Redesigning a nanobody against a DUF6876 family protein

The target is a DUF6876 family protein from Bacteroidota, possibly one domain of it: METTLSPQEIRENLAQFHGTENFYKHPLCNVIWTDGAQYVIDSCNAHWLVSDVSIQCDALKDKSEFIKVQLSCENEKGTLEYTNGNGKLLHVHEYRYTDFPLDVIAFYYTNGTLLLPSEY

The starting nanobody, numbered sequentially along its chain, is: QVQLQESGGGLVQAGGSLRLSCAASGTVYSDDPYGWYRQAPGKERELVAGITGTGLTIYADSVKSRFTISRDNAKNTVYLQMNSLKPEDTAVYYCAAFRLGYKLEEYWGQGTQVTVSS

The predicted pose of the binder on its target:
């Protein structure tokens, strides 16, 4: 439940990802992710989050070409909402406990790739 | 740093069932995803079923509704329940664990033979 950086420092660093040099591959599905998403894994100890989001987006890909994913955390609980580009809810997953260090984070999924909004 | 040992394979008649187990030891994390893979002679290894650390599952189309992957974190064990087995399910079945940190690490078992006779 500890990080090496404060939540504010992490948010500032997330805003600096505008593209990616590398892609990282999920071992169980045909999803790749960007340097920005990898930074979330590394800075937030969040491989569980990126792995879950990848699996769920792959399952939803036939319902929408673009998916926005948002994790909202409060009182050590998390709500993961998947919407299309028009705000229509596609899926919700609830975490009964999470130590994710940020109150909110978002990803975009398009064309097999999971990325940060700043990288879009 | 993770050792995987499969068990539960064997010979079974078509229509029968088997339950495979994958016992993990060493530095085991409950957040690691696992997969069951199979390889028939002369074919490439293919993913049969996967499970994440939070319990999300995926299945190959060829086994959907017949196979069920599950995990028991208290025992560090992943299971594959195989029902309604067909001769085309004959293969060596491998358990794999994946660690997603700074680089992907893969850990593989030695495999267990499943043979389905007609």
């Amino acid at each position: 439940m500890e990080t090496t950086l404060s939540p504010q420092e992490i948010r500032e660093n997330l805003a600096q990802f505008h593209g990616t040099e590398n892609f990282y591959k999920h071992p169980l599905c045909n999803v790749i992710w960007t340097d920005g998403a990898q930074y979330v894994i590394d800075s937030c100890n969040a491989h569980w989050l990126v792995s879950d989001v990848s699996i769920q987006c792959d399952a939803l890909k036939d319902k929408s070409e673009f998916i926005k994913v948002q994790l909202s955390c409060e009182n050590e609980k998390g709500t993961l909402e998947y919407t299309n580009g028009n705000g229509k809810l596609l899926h919700v997953h609830e975490y009964r406990y999470t130590d994710f260090p940020l109150d909110v984070i978002a990803f975009y999924y398009t064309n097999g790739t999971l990325l940060l909004p700043s990288e879009y | 740093q993770v050792q995987l040992q499969e068990s539960g394979g064997g010979l079974v008649q078509a229509g029968g069932s088997l339950r495979l187990s994958c016992a993990a030891s060493g530095t085991v994390y409950s957040d690691d995803p696992y997969g069951w893979y199979r390889q028939a002679p002369g074919k490439e290894r293919e993913l049969v079923a996967g499970i994440t650390g939070t319990g999300l599952t995926i299945y190959a189309d060829s086994v959907k509704s017949r196979f069920t992957i599950s995990r028991d974190n208290a025992k560090n064990t992943v299971y594959l329940q195989m029902n309604s087995l067909k001769p085309e399910d004959t293969a060596v079945y491998y358990c794999a664990a994946f660690r997603l940190g700074y680089k992907l690490e893969e850990y593989w078992g030695q495999g267990t033979q499943v043979t389905v006779s007609s």

All structures here are computed, and the effect of each swap is inferred from those predictions rather than measured.

Design 1. The swap V28T changes a nanobody CDR1 residue that has no steady contact with the target. Predicted binding is weaker. The threonine makes no lasting contact either, while the nanobody's Y102 loses its packing against target D42. Any effect is presumably indirect, and the starting sequence remains the current lead.

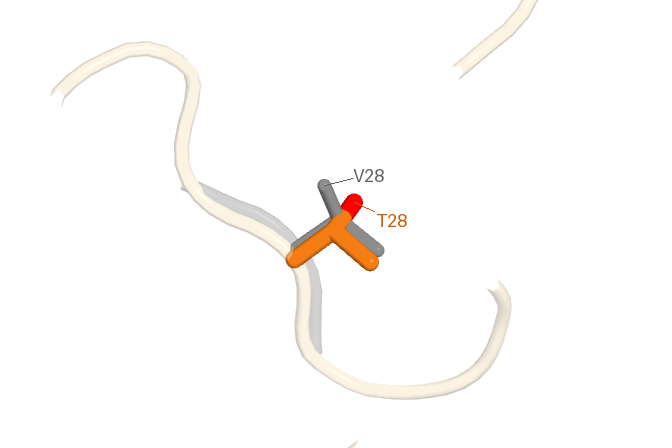
Close-up of V28T, with no target residue near enough to draw; close-ups show the old side chain in gray, the new in orange and target residues in blue. Only one of the repeated predictions is pictured each time, with dashes for its possible hydrogen bonds; only those that persist from model to model count as bonds in the text.

Design 2. V28T/Y102L repeats that swap and also replaces the CDR3 tyrosine that rests against target D42. The pair is predicted to be tolerated, with about the same binding as the current lead, which stays. L102 only grazes target Y24, Q38 and D42. It appears to offset the cost of V28T, though these faint contacts do not show how.

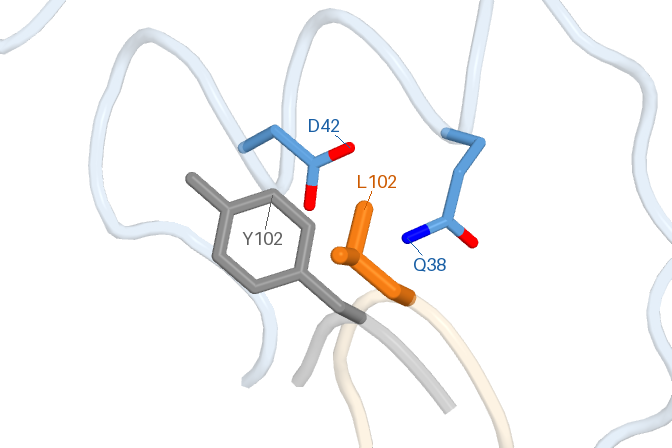
Y102L with target Q38 and D42.

Design 3. L56H/F98D changes a CDR2 leucine lying against target D52 and I55, and a CDR3 phenylalanine covering target P27 and L28. The design is predicted to bind far worse, and no reliable complex emerges. Both swaps put polar groups on largely nonpolar patches, so either could be responsible.

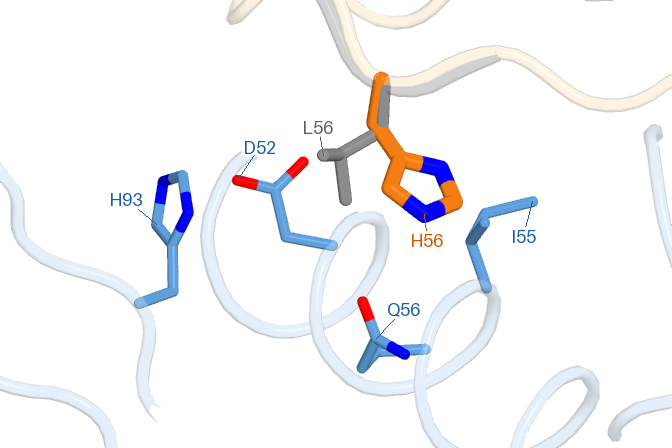
L56H, overlaid on the earlier design's pose, with target D52, I55, Q56 and H93.

Design 4. F98I alone exchanges the ring over target P27 and L28 for a branched aliphatic side chain. Predicted binding is much weaker, and the nanobody's placement becomes uncertain. Hydrophobicity alone seems insufficient here: a flat aromatic face probably fits the proline ring in a way isoleucine cannot.

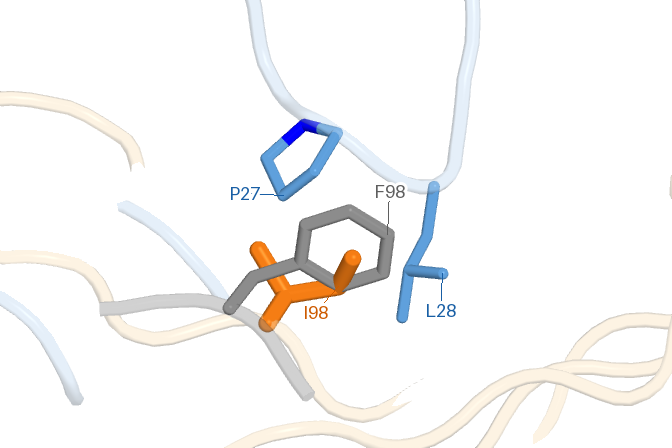
F98I with target P27 and L28.

Design 5. G35M/T52G/L56I alters a CDR1 glycine that brushes target L28, a CDR2 threonine hydrogen-bonded to target D52, and the leucine against target D52 and I55. The modelled interaction gets far weaker, leaving no dependable pose to inspect. Methionine may crowd L28, or glycine may loosen CDR2, but the effects cannot be separated.

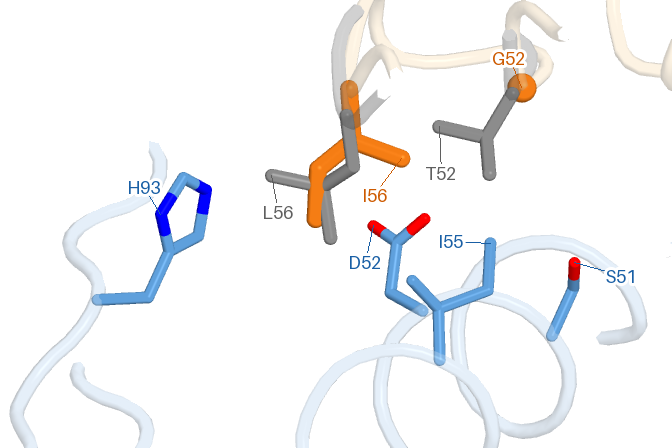
L56I and T52G with target S51, D52, I55 and H93.

Design 6. T52V/Y102W removes the hydroxyl that bonds to target D52 and enlarges the ring beside target D42. The combination is predicted to be severely damaging, with no clear binding arrangement. The lost hydrogen bond and the bulkier ring are both candidate causes.

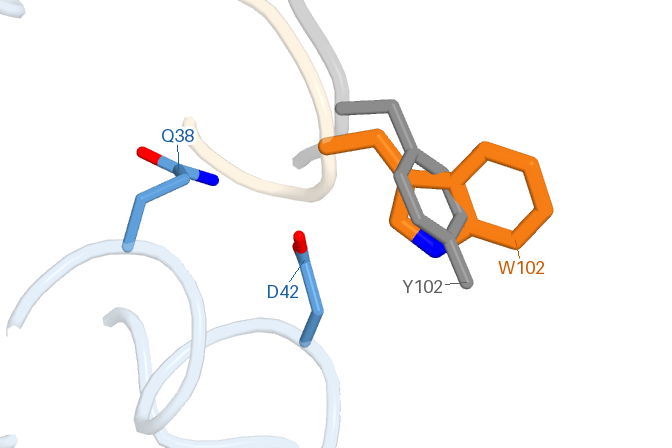
Y102W, overlaid on the earlier design's pose, with target Q38 and D42.

Design 7. P33I/E105K replaces a CDR1 proline that barely reaches target L28 and S51, and a CDR3 glutamate with no steady target contact. This design is predicted to bind more tightly and becomes the current lead. I33 packs against target L28, K105 stays clear of the target, and the nanobody's T52 gives up its hydrogen bond to target D52. Better burial of L28 is a plausible reason, although the charge reversal may also contribute.

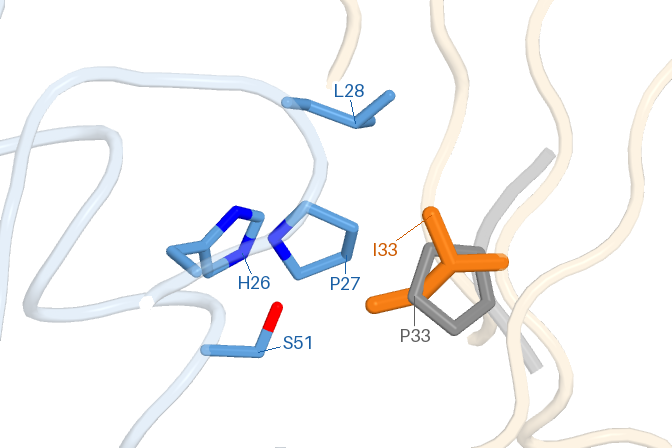
P33I with target H26, P27, L28 and S51.

Design 8. I33T/G101N/Y102R changes the isoleucine on target L28, a CDR3 glycine whose backbone hydrogen-bonds to target Q38, and the tyrosine, which now only skims Q38. Predicted binding is weaker. T33 still meets L28 and R102 forms a salt bridge with target D42, but N101 hardly touches Q38. The lost backbone bond or the more polar cover on L28 may outweigh the new charge pair.

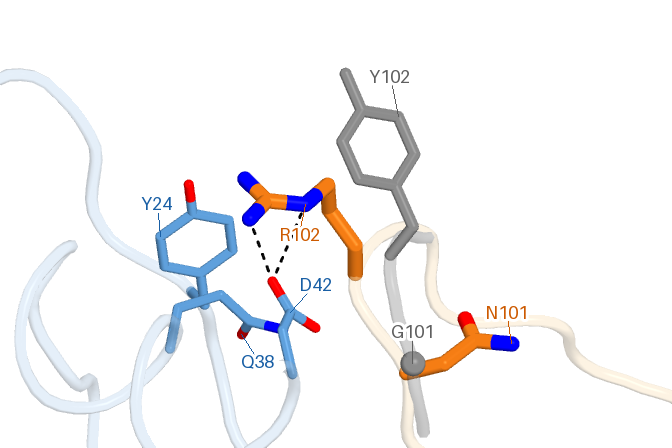
G101N and Y102R with target Y24, Q38 and D42.

Design 9. G35H adds a ring where the nanobody's glycine lightly touches target L28. It is predicted to bind far more weakly, and the model finds no convincing pose. There is probably too little room for a large side chain, which would also fit the methionine in design 5.

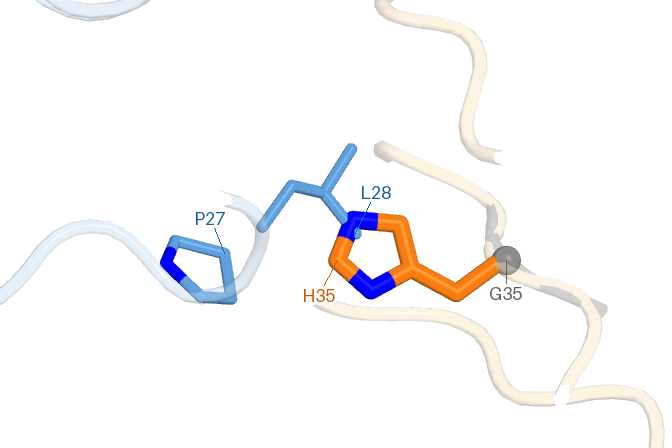
G35H, overlaid on the earlier design's pose, with target P27 and L28.

Design 10. L56I/I58R/Y102L replaces the leucine on target D52 and I55, a CDR2 isoleucine on target L28, and the tyrosine near target Q38. The modelled interaction gets weaker. I56 keeps the leucine's partners and L102 makes only glancing contacts. R58 hydrogen-bonds to the target's L28 backbone, packs against C29 and pairs with D58. However, the nanobody's F98 leaves target L28 and its L104 leaves target P27, so the polar gains may come at the expense of CDR3 packing.

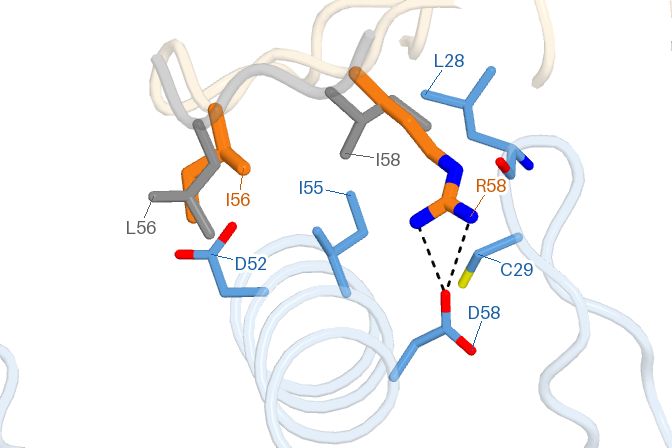
I58R and L56I with target L28, C29, D52, I55 and D58.

Design 11. I58K alone puts lysine in place of the isoleucine resting on target L28. Predicted binding is essentially unchanged, so the current lead stands. The lysine's chain lies along target L28, C29 and I55, and its tip forms a salt bridge with target D58. The cost of stripping water from the charges may cancel what their pairing gains.

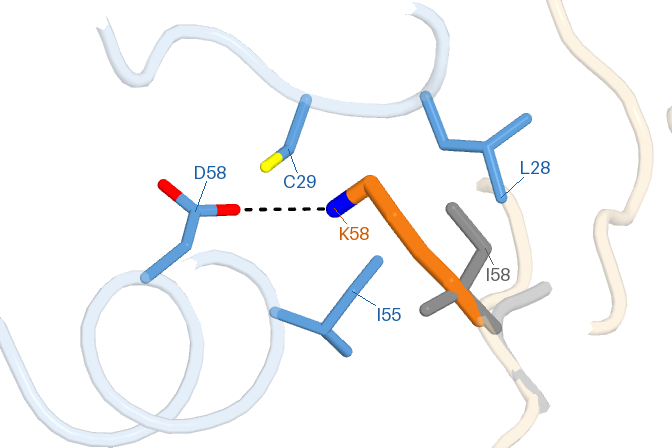
I58K with target L28, C29, I55 and D58.

Design 12. G35A/F98W enlarges both the glycine near target L28 and the ring over target P27 and L28. The design is predicted to bind worse. Both positions keep their partners, and the nanobody's I58 gains contact with target I55, but its framework L47 loses target L28 and its L104 loses target P27. Extra bulk from either swap may push these neighbours away.

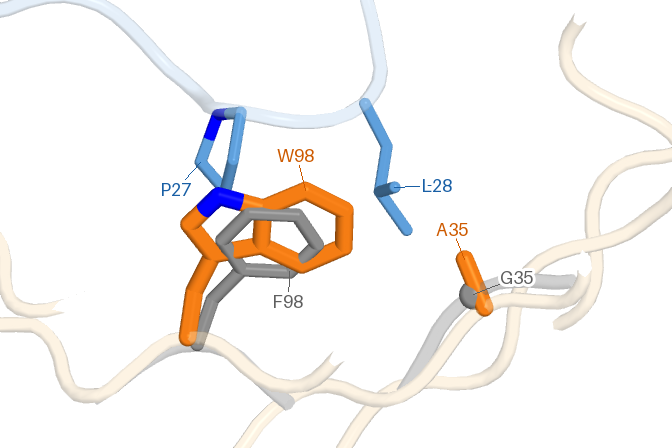
F98W and G35A with target P27 and L28.

Design 13. I33A/K103P trims the isoleucine on target L28 and puts proline at a CDR3 position with no steady target contact. The pair is predicted to be damaging. A33 scarcely reaches L28, P103 makes no stable contact, and the nanobody's G101 loses its backbone bond to target Q38. Alanine probably leaves a gap, while proline may reshape the loop.

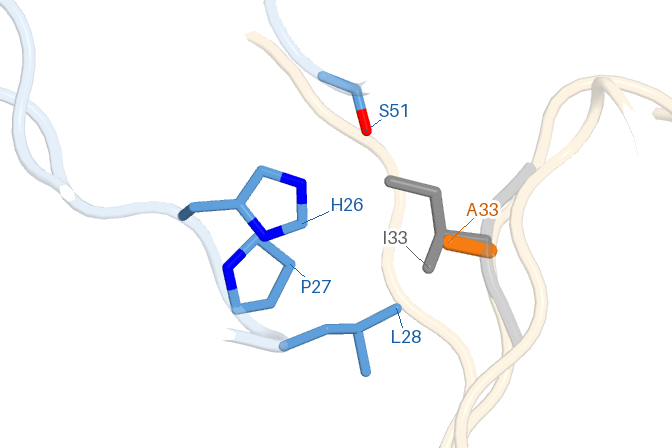
I33A with target H26, P27, L28 and S51.

Design 14. Y102H gives a smaller ring to the CDR3 position where tyrosine just brushes target Q38. The swap is predicted to be advantageous and is carried into the current lead. H102 hydrogen-bonds to target D42. As this is the only change, the gain belongs to histidine, whose compact ring likely holds a donor at a suitable distance from the carboxylate.

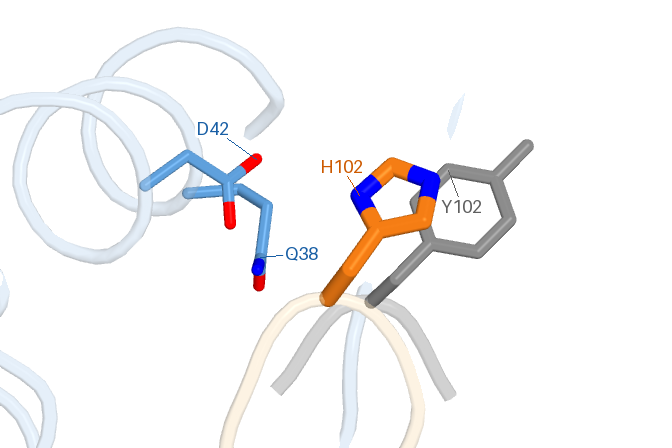
Y102H with target Q38 and D42.

Design 15. T52V/I58K/K103E changes the threonine, now only loosely touching target S51, D52 and I55, the isoleucine on target L28, and a lysine with no steady contact. Predicted binding is stronger, and all three swaps join the current lead. V52 packs against target I55, K58 lies on target L28 and C29 and pairs with target D58, and E103 stays off the target. The nanobody's I33 gains target P27, while its F98 loses target L28 and its L100 loses P27. No single swap can be credited. Valine may fare better than in design 6 because the threonine's hydrogen bond is already gone, or because W102 is absent.

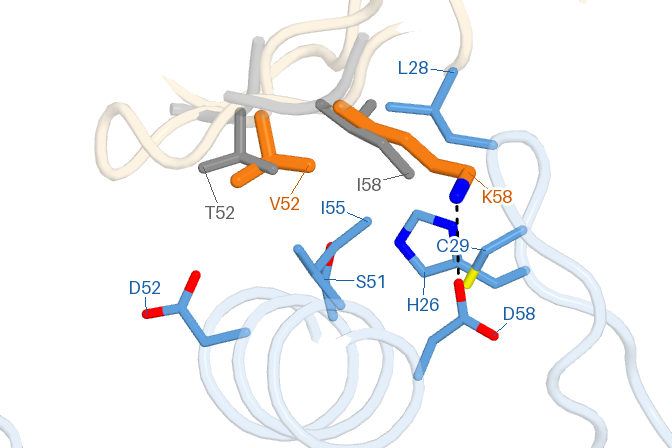
I58K and T52V with target H26, L28, C29, S51, D52, I55 and D58.

Design 16. G50L/L100V enlarges a CDR2 glycine at the edge of target L28 and shortens a CDR3 leucine packed against target W33 and H47. The design is predicted to bind much worse, without a trustworthy pose. Leucine may overfill the space beside L28, and valine may fall short of the two rings.

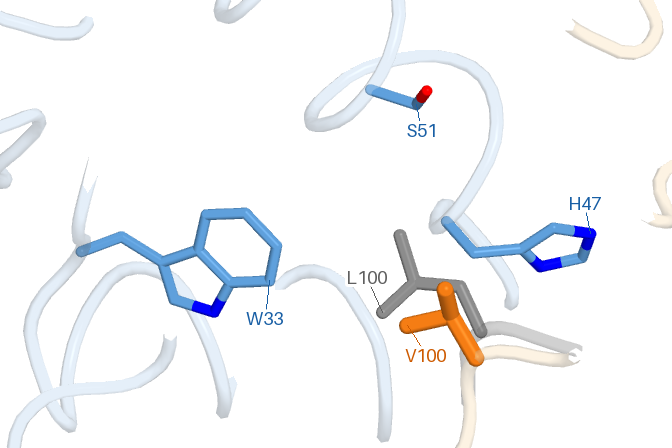
L100V, overlaid on the earlier design's pose, with target W33, H47 and S51.

Design 17. F98E puts a negative charge where the phenylalanine sits on target P27. The modelled interaction gets much weaker. E98 still touches P27, but the nanobody's framework Y37 loses its hydrogen bond to that proline's backbone, and its K58 slips off target L28 and C29. A carboxylate on this nonpolar surface likely unsettles the surrounding interface.

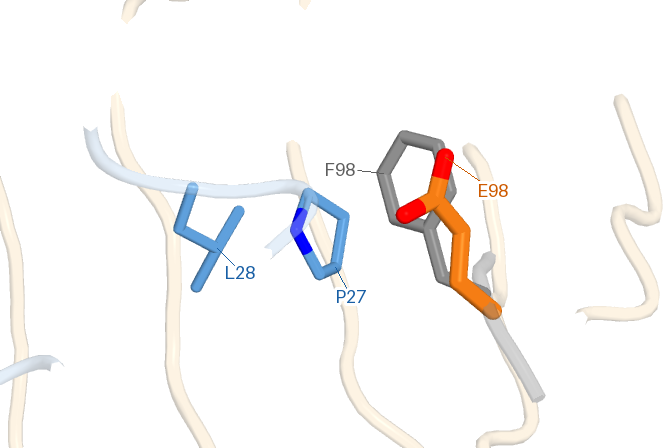
F98E with target P27 and L28.

Design 18. F98L replaces the same ring on target P27 with leucine. Predicted binding is weaker, though the drop is smaller than with glutamate. L98 keeps the contact, but the nanobody's I33 loses P27 and its K58 loses target L28 and C29. Phenylalanine's shape seems to help seat its neighbours.

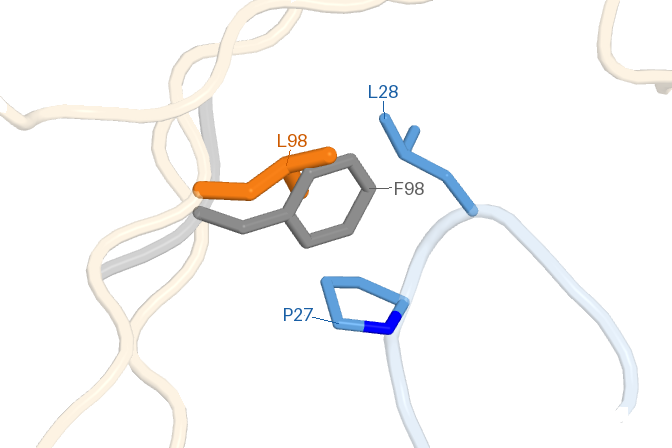
F98L with target P27 and L28.

Design 19. H102R replaces the histidine that packs against and hydrogen-bonds to target D42. The design is predicted to bind more weakly. The nanobody's L100 regains target P27, but R102 only grazes target Y24, Q38 and D42, without the salt bridge seen in design 8. The long, flexible arginine probably holds this contact less reliably than histidine.

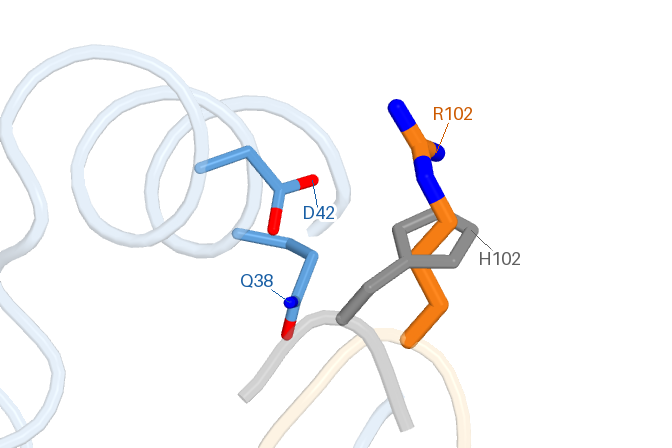
H102R with target Q38 and D42.

The best overall is design 15, which carries P33I/T52V/I58K/Y102H/K103E/E105K. It is predicted to bind far more tightly than the starting nanobody, with a confidently modelled interface.

Its sequence is: QVQLQESGGGLVQAGGSLRLSCAASGTVYSDDIYGWYRQAPGKERELVAGIVGTGLTKYADSVKSRFTISRDNAKNTVYLQMNSLKPEDTAVYYCAAFRLGHELKEYWGQGTQVTVSS

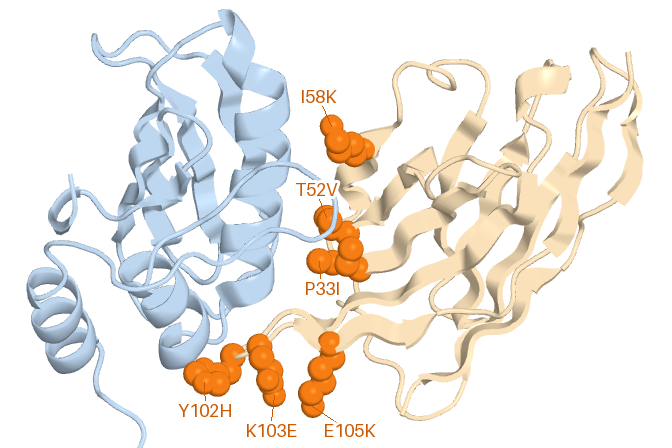
The whole final complex, with the target in pale blue, the nanobody in pale orange and side chains that differ from the start as orange spheres.

The predictions favor a close, mostly nonpolar fit around the target's P27 and L28. On the nanobody, I33, L47, F98 and L104 supply that packing, and Y37 bonds to the proline's backbone. Phenylalanine is preferred at position 98, where aliphatic and acidic replacements lower predicted binding on their own. Glycine looks safest at positions 35 and 50, although only G35H is tested in isolation.

Along the target's helices, the favored nanobody places V52 and L56 against target I55, and L100 against target W33 and H47. Polar contacts complete the site: nanobody D31 to target H47, T54 to target D52, the G101 backbone to target Q38, and H102 to target D42. Of these, histidine at 102 is the one isolated predicted gain. Lysine at nanobody position 58 combines packing with a salt bridge to target D58, but is neutral by itself.

The predictions argue against extra bulk near target L28, small or polar residues at nanobody position 33, and changes that cost G101 its backbone bond, though much of this evidence comes from combined swaps. A new salt bridge alone does not ensure stronger predicted binding, particularly when the packing around P27 and L28 suffers.